# Nanobody variants against the heme-degrading monooxygenase HmoA

Target, HmoA from Actinomycetes: MTTPYWTRPEPPYYVTVFTITPSGVDPDGYAAMNDRMIELAEQQPGYLGRESTLLADGSDLTVIYYTDAESIRAWQQHPEHLEAQRLGREKWLARYRVEIARVERAYEFTASEQPGSG

Starting binder, a 121-residue nanobody (VHH): QVQLVESGGGLVQPGGSLRLSCAASGFVFSASEMYWVRQPPGKGLEWVSGIMNNGANKIYADSVEGRFTIIRDNDKKMVYLQMTSLKTEDTAVYYCAKGYMLRGRLRIQYEGQGTQVTVSS

Folding the sequences together gives this model.
């Protein structure tokens, strides 16, 4: 049984791609701050959604979707987000990479029938 | 004050159907991923189903795929779980949860008090 992919607006729209390796220090504090950041980010104008997975080396790969670049800037400048970033560099994160991109084109395919199904 | 209030649990025979409801308040429901989790007797919590904020993307644990359907109504701030073809192993307390995936696992931010589902002859 298949479901459609998460619906997005027509391009252009924006993404931030985070690759994050936690330090292992204070995992409960990290989780609590992450809970708070998700809650706030969901409330930001222009937030469209997020996808996250664990990479083979144990790093987190997270893609966050936005309607426009100003939404990304507003989130980057949010006081609680700035504090979370500072604490992350101080204790929670061993390394991270952030990439910001404008999605120019997107397309999807969903098979209507699968081999072997009735 | 985030609140999630489950209802609709009960006693049902194997093969039966039941619809669970969850009323949500205190957060931006339409921006949130919503989940059902359950705790079978003597076991830990296990993930059952999830639904993305737009209502279109739905995911199910293998054990319930094809039998359970998750639905959301953003206007009424409700999540539902339609259960059919119920089995004795579906017996559990079912919880509605607000959460997200962190490092490939469901991180529960908030959950309700739960509603008991008992599938028994």
């Amino acid at each position: 049984m298949t479901t459609p992919y998460w619906t997005r607006p027509e391009p252009p729209y924006y993404v931030t791609v985070f690759t994050i390796t936690p330090s292992g220090v204070d995992p409960d504090g990290y989780a609590a701050m992450n809970d708070r950041m998700i809650e706030l980010a969901e409330q930001q104008p222009g937030y469209l959604g997020r996808e996250s997975t664990l990479l083979a080396d144990g790093s987190d790969l997270t893609v966050i979707y936005y309607t426009d670049a100003e939404s990304i800037r507003a989130w980057q400048q949010h006081p609680e987000h700035l504090e979370a970033q500072r604490l992350g560099r101080e204790k929670w994160l061993a390394r991270y990479r952030v990439e910001i991109a404008r999605v120019e084109r997107a397309y999807e395919f969903t098979a209507s029938e699968q081999p072997g199904s009735g | 004050q985030v609140q999630l209030v489950e209802s609709g649990g009960g006693l049902v025979q194997p093969g039966g159907s039941l619809r669970l409801s969850c009323a949500a308040s205190g957060f931006v429901f339409s921006a949130s991923e919503m989940y059902w989790v359950r705790q079978p007797p003597g076991k830990g919590l296990e993930w059952v189903s999830g639904i993305m904020n737009n209502g279109a993307n739905k995911i199910y644990a293998d054990s319930v795929e094809g039998r359970f359907t998750i639905i959301r109504d953003n206007d009424k701030k409700m999540v539902y779980l339609q259960m059919t073809s119920l089995k004795t192993e579906d017996t559990a307390v079912y919880y509605c949860a607000k959460g997200y995936m962190l490092r490939g696992r469901l991180r529960i931010q908030y959950e309700g008090q739960g509603t008991q589902v008992t599938v028994s002859s």

The site on HmoA includes a helix bearing Ala31, Asn34, Asp35, Ile38, Glu39 and Glu42, the neighbouring strands around Leu48 to Leu54, and an N-terminal loop from Thr3 to Pro9. The nanobody faces it with its three variable loops, CDR1, CDR2 and CDR3. Numbering is sequential along each chain and follows no antibody scheme.

All structures and binding outcomes here are computed rather than measured. Each step changes the best design so far and is compared with it, and a change is carried forward only where stated.

## The acidic helix and the N-terminal loop

Step 1. Assuming the binder acquires Ser32Asp, the complex is predicted to be far less stable. Ser32, in CDR1, hydrogen bonds to target Glu42, whereas the variant cannot be placed reliably on the target. Aspartate probably fails because it replaces a hydrogen bond donor with a negative charge beside another carboxylate.

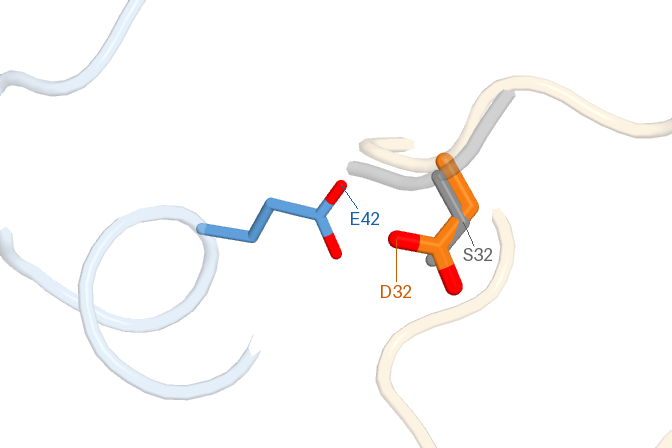
Ser32Asp laid onto the earlier design's pose beside target Glu42, with the old side chain gray, the new one orange and target residues blue. Each close-up shows one of several predicted models, with close polar atoms joined by dashes; the text counts only contacts that most of the models share.

Step 2. Judged against the best design so far, Val28Ser + Gln109Asn confers diminished predicted binding. Binder Val28 only grazes target Gln43, and binder Gln109 lies lightly against target Asp35, Ile38 and Glu39. The variant's position is uncertain. Such light contacts do not explain the loss, and the two changes cannot be separated.

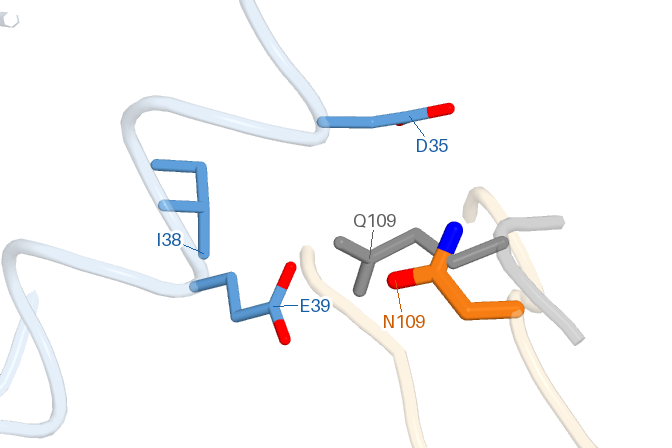
Gln109Asn with target Asp35, Ile38 and Glu39.

Step 3. Asn57Leu is a predicted regression from the best design so far. Asn57, in CDR2, makes only marginal contact with target Tyr5, and the leucine variant has no well-defined binding mode. A polar amide may suit this edge of the N-terminal loop better than a hydrocarbon, though that contact alone does not show why.

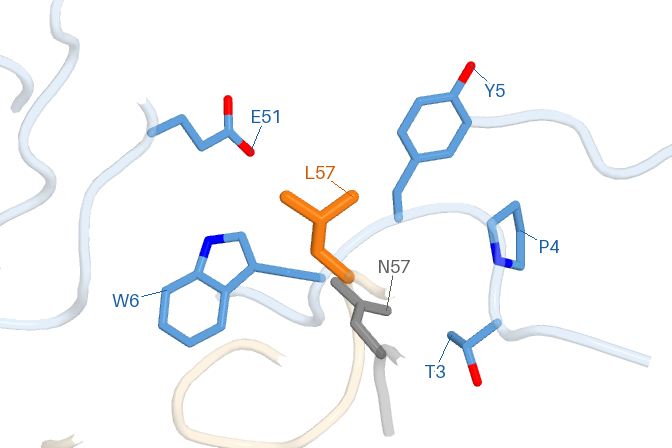
Asn57Leu with target Thr3, Pro4, Tyr5, Trp6 and Glu51.

Step 4. With Arg107Asn, the complex is expected to be much less stable. Arg107, in CDR3, rests against target Ala31 and Asp35 and forms a salt bridge with the latter. The variant yields no trustworthy complex, plausibly because asparagine has neither the charge nor the reach for that bridge.

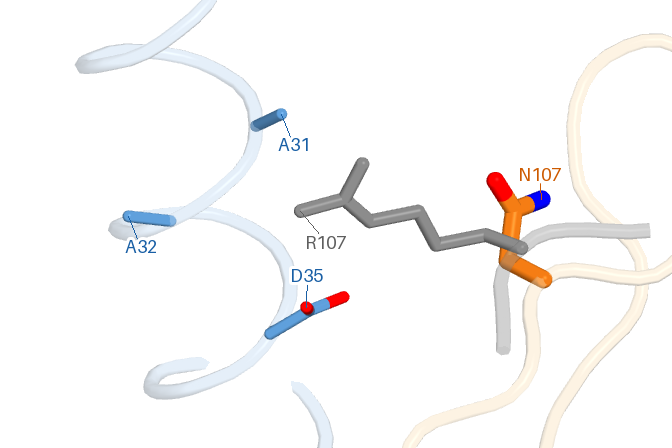
Arg107Asn with target Ala31, Ala32 and Asp35.

Step 5. Ala31Lys confers improved predicted binding and is carried forward. The binder's Ala31, in CDR1, lies against target Glu42. Lysine keeps that contact and extends to target Tyr47. The longer side chain probably helps by covering more surface. Its positive charge may also suit the acidic surroundings, although no salt bridge appears.

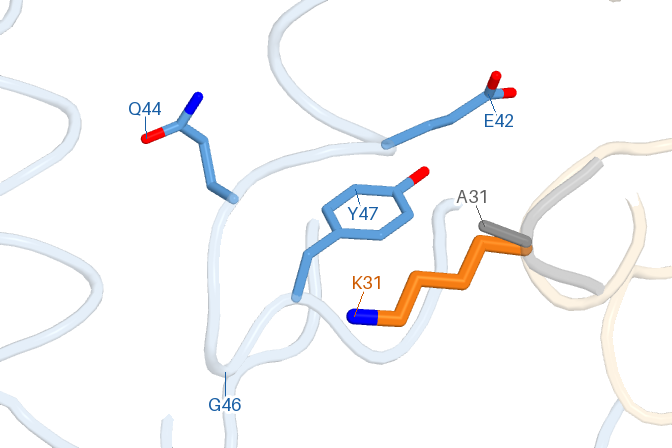
Ala31Lys with target Glu42, Gln44, Gly46 and Tyr47.

## The strands and the helix beside them

Step 6. Gly104Arg is a computed setback for the best design so far. Gly104, in CDR3, hardly reaches target Leu54. Arginine makes fuller contact with it, but the neighbouring binder residue Arg103 stops packing against target Asp60. Replacing a flexible glycine may reshape the loop at a cost greater than the new contact repays.

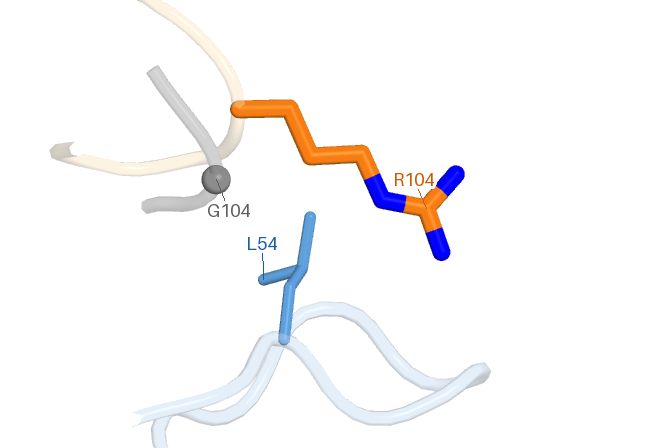
Gly104Arg with target Leu54.

Step 7. If the binder takes on Tyr100Arg, the modelled complex becomes far less stable. Tyr100, in CDR3, lies across target Asn34, Asp35 and Ile38 and hydrogen bonds to the backbone and side chain of Asp35. No dependable placement emerges for the variant. Positive charge near an acidic helix appears to be no substitute for the fit of the tyrosine.

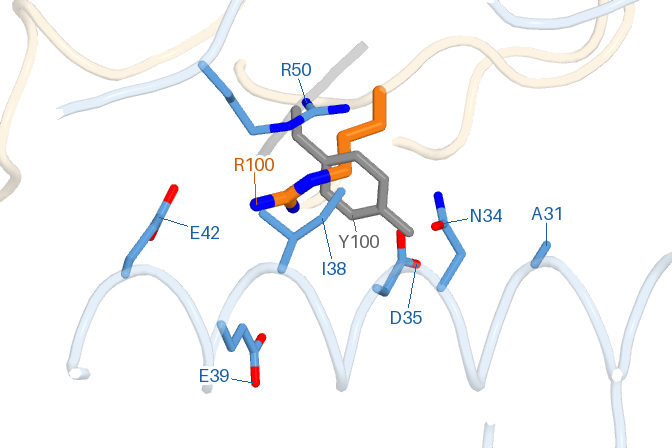
Tyr100Arg among target residues including Asn34, Asp35, Ile38 and Arg50.

Step 8. Compared with the best design so far, Glu33Tyr weakens predicted binding. Glu33, in CDR1, forms a salt bridge with target Arg50. Tyrosine instead leans on Arg50 and hydrogen bonds to its backbone. The charge pair seems to be worth more than these replacements, so this basic spot calls for different chemistry from the acidic helix.

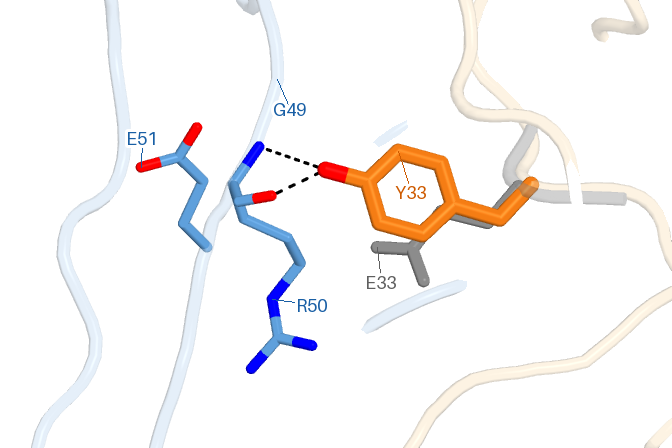
Glu33Tyr with target Gly49, Arg50 and Glu51.

Step 9. Arg107Leu is a large predicted regression. It removes the arginine that contacts target Ala31 and pairs with target Asp35, and the binder's orientation becomes uncertain. Leucine could in principle cover an alanine, but it offers nothing to a carboxylate, which probably accounts for the loss.

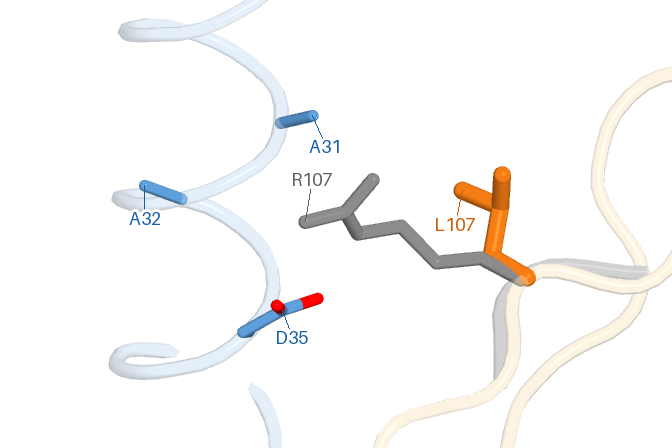
Arg107Leu laid onto the earlier design's pose, with target Ala31, Ala32 and Asp35.

## CDR1 and target Glu42

Step 10. Assuming the binder acquires Ser32Lys, the complex is predicted to be less stable. Serine's hydrogen bond to target Glu42 gives way to packing and a salt bridge with the same residue. Elsewhere, binder Met52 gains contact with target Trp6, while binder Arg103 loses its packing against target Asp60. The long side chain may shift the whole nanobody. With aspartate also disfavoured, the position seems to prefer a small, neutral donor.

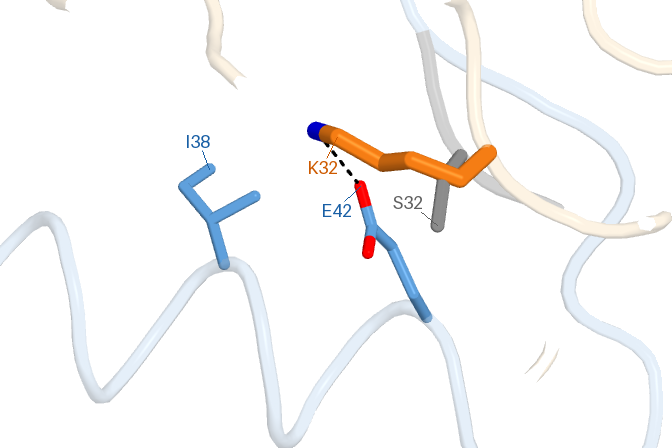
Ser32Lys with target Ile38 and Glu42.

Step 11. Judged against the best design so far, Val28Thr + Lys31Gly confers greatly diminished predicted binding. Binder position 28 only skims target Glu42, whether valine or threonine. Binder Lys31 sits against target Glu42 and Tyr47, which glycine scarcely reaches. Lost packing and a looser CDR1 make Lys31Gly the likelier cause, but the pair does not isolate it.

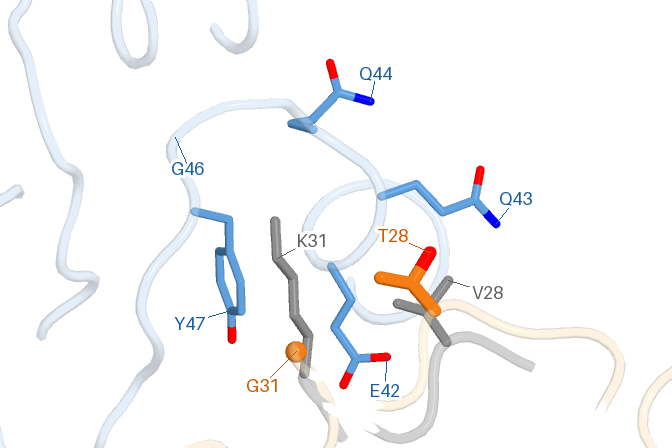
Val28Thr + Lys31Gly with target Glu42, Gln43, Gln44, Gly46 and Tyr47.

## CDR3 along the helix

Step 12. Arg107Met falls far behind the best design so far in predicted binding. Arginine provides packing against target Ala31 and Asp35 as well as the salt bridge, and the methionine variant finds no convincing position. Methionine is long and flexible but uncharged, which suggests that reach alone is insufficient.

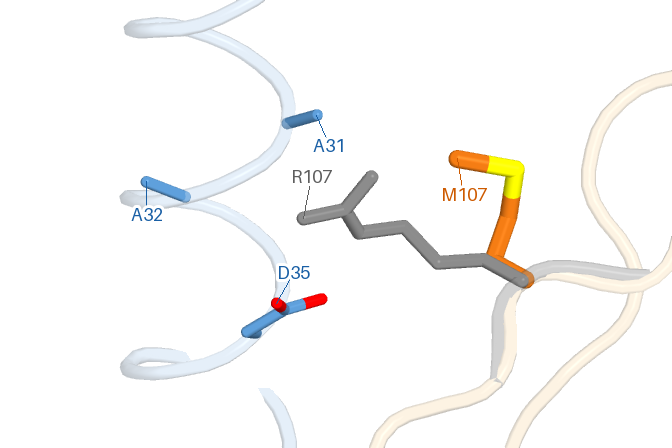
Arg107Met laid onto the earlier design's pose, with target Ala31, Ala32 and Asp35.

Step 13. With Leu102Ile + Tyr110Leu, the complex is expected to be far less stable. Binder Leu102 covers target Ala31, and binder Tyr110 hydrogen bonds to target Glu39. The variant's own contacts are too uncertain to read. Isoleucine branches closer to the backbone and may fit differently, while leucine lacks tyrosine's hydroxyl. Either change, or both, could be responsible.

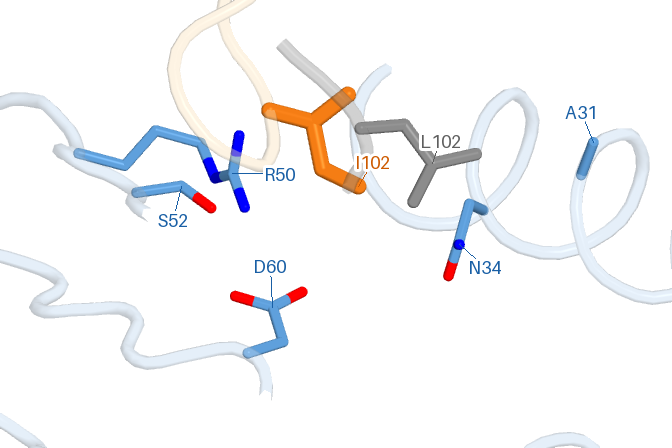
Leu102Ile with target Ala31, Asn34, Arg50, Ser52 and Asp60.

Step 14. Tyr100Val sharply reduces predicted binding. It removes the ring that spans target Asn34, Asp35 and Ile38, along with the hydrogen bonding to Asp35, and leaves the binding mode unresolved. Valine is hydrophobic but probably too short to cover this surface, and its side chain cannot hydrogen bond.

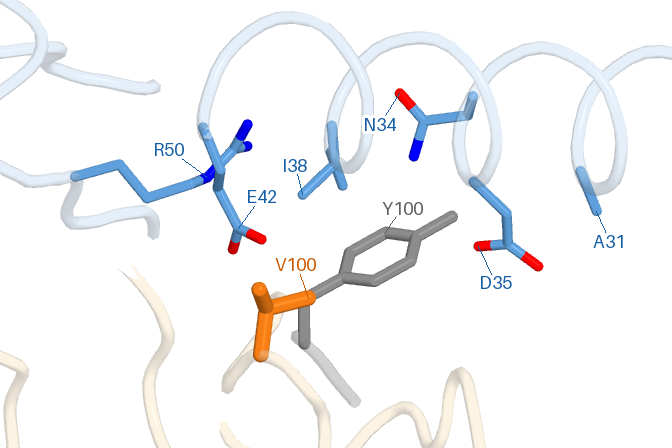
Tyr100Val among target residues including Asn34, Asp35 and Ile38.

Step 15. Asn53Ser + Arg107His is a large computed regression. Binder Asn53, in CDR2, brushes target Trp6, Leu48 and Gly49, while binder Arg107 holds the salt bridge to target Asp35. The variant cannot be positioned with confidence. Histidine is shorter than arginine and mostly neutral, so the result fits the other replacements at 107, though Asn53Ser may contribute.

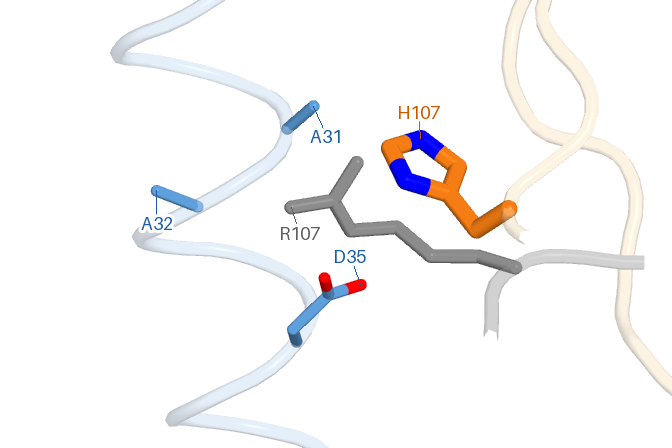
Arg107His with target Ala31, Ala32 and Asp35.

Step 16. Assuming the binder acquires Gln109Met, the complex is predicted to be more stable, and the change is carried forward with Ala31Lys. In the design entering this step, binder Gln109 hydrogen bonds to the backbone of target Asp35. Methionine gives up that bond and settles against target Asp35, Ile38 and Glu39. The isoleucine and the carbon stems of the acidic residues probably form a nonpolar patch that suits a flexible hydrophobic side chain.

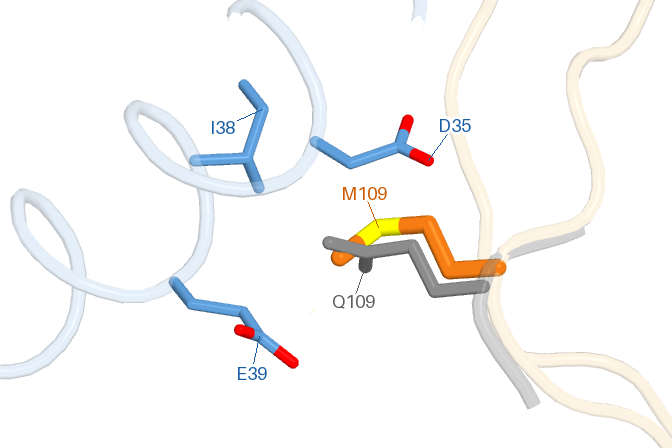
Gln109Met with target Asp35, Ile38 and Glu39.

Step 17. Relative to the best design so far, Arg107Val confers much weaker predicted binding. Binder Arg107 still lies against target Ala31 and pairs with target Asp35, and with valine no reliable arrangement is found. The added packing from binder Met109 apparently cannot make up for a short, uncharged residue here.

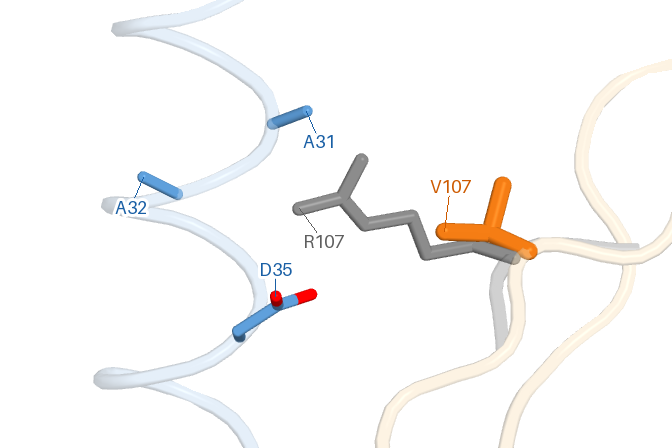
Arg107Val laid onto the earlier design's pose, with target Ala31, Ala32 and Asp35.

## CDR2 and CDR3 across the site

Step 18. Asn54Ile + Arg103Lys is a predicted improvement on the best design so far, and both changes are carried forward. Binder Asn54 contacts target Trp6 and hydrogen bonds to target Glu51. Isoleucine instead nestles among target Pro9, Leu48, Gly49, Arg50 and Tyr65. Nearby, binder Gly55 and Asn57 gain backbone-to-backbone hydrogen bonds with target Thr7 and Tyr5 respectively, and Asn57 also bonds to Thr7.

In CDR3, Arg103 lies against target Pro22 and Asp60, forms a salt bridge with Asp60 and hydrogen bonds to the backbone of target Gly58. Lysine only grazes target Pro22, Leu54 and Asp60. The gain therefore probably comes from burying the isoleucine and pairing CDR2 with the target's N-terminal loop, although neither change is tested alone.

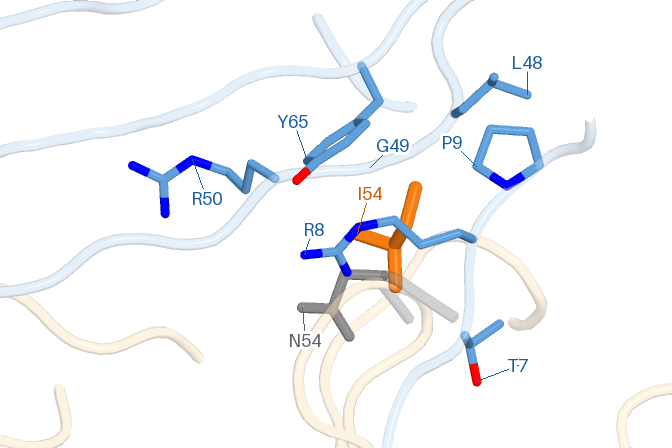
Asn54Ile among target residues including Thr7, Pro9, Leu48, Gly49, Arg50 and Tyr65.

Step 19. If the binder takes on Lys58Ala + Tyr100Phe, the modelled complex becomes far less stable. Binder position 58 has no persistent target contact before or after. At binder position 100, phenylalanine stays against target Asp35 and Ile38 but loses tyrosine's packing with target Asn34, its hydrogen bond to the Asp35 side chain and those to the backbone of target Ala31 and Asp35. Packing is also lost between binder Ile54 and target Pro9, and between binder Tyr110 and target Glu39. The missing hydroxyl is the likeliest cause, though an indirect effect of Lys58Ala cannot be excluded.

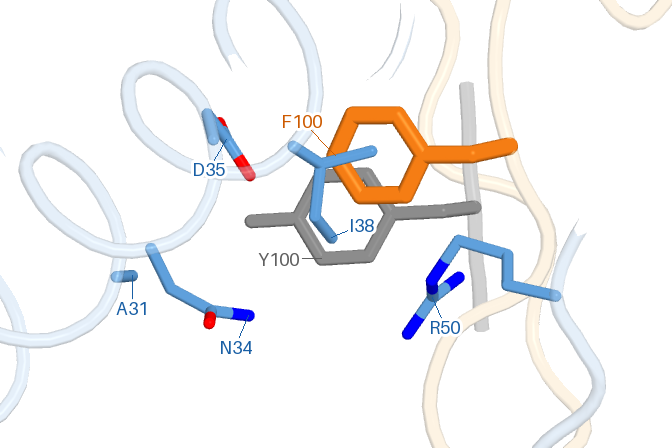
Tyr100Phe with target Ala31, Asn34, Asp35, Ile38 and Arg50.

## The whole interface

The best design overall comes from step 18 and carries Ala31Lys + Asn54Ile + Arg103Lys + Gln109Met. It is predicted to bind far better than the starting design, and its interface is modelled with confidence.

Final binder: QVQLVESGGGLVQPGGSLRLSCAASGFVFSKSEMYWVRQPPGKGLEWVSGIMNIGANKIYADSVEGRFTIIRDNDKKMVYLQMTSLKTEDTAVYYCAKGYMLKGRLRIMYEGQGTQVTVSS

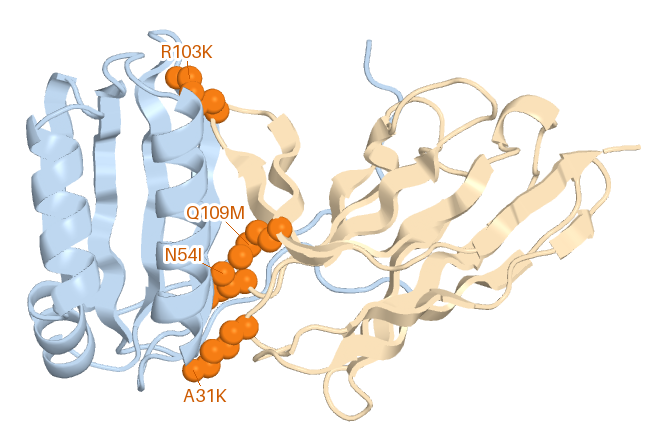
The whole final complex, with the target pale blue, the binder pale orange and the side chains that differ from the start as orange spheres.

The predictions favor a binder anchored on target Asp35 by Tyr100 and Arg107. Binder position 100 appears to need an aromatic ring with a hydroxyl, and position 107 a long, positively charged side chain. Every variant that alters either fares far worse. Further along the helix, they favor a flexible hydrophobic residue at binder position 109, over target Ile38. Binder Leu102 and Tyr110 are best retained, though they are only tested together.

Around target Glu42, the predictions favor a small donor at binder position 32 and a lysine at 31 that reaches target Tyr47. Binder Lys98 also forms a salt bridge with Glu42 but is never varied. Toward the strands, they favor an acidic binder residue at 33 facing target Arg50 and, probably, a branched hydrophobic one at 54, with binder Gly55 and Asn57 hydrogen bonding along the target's N-terminal loop.

The changes to avoid, on these predictions, are an acid at binder position 32, leucine at 57, and long side chains in place of binder Ser32 or Gly104, where a new local contact comes with lost packing elsewhere.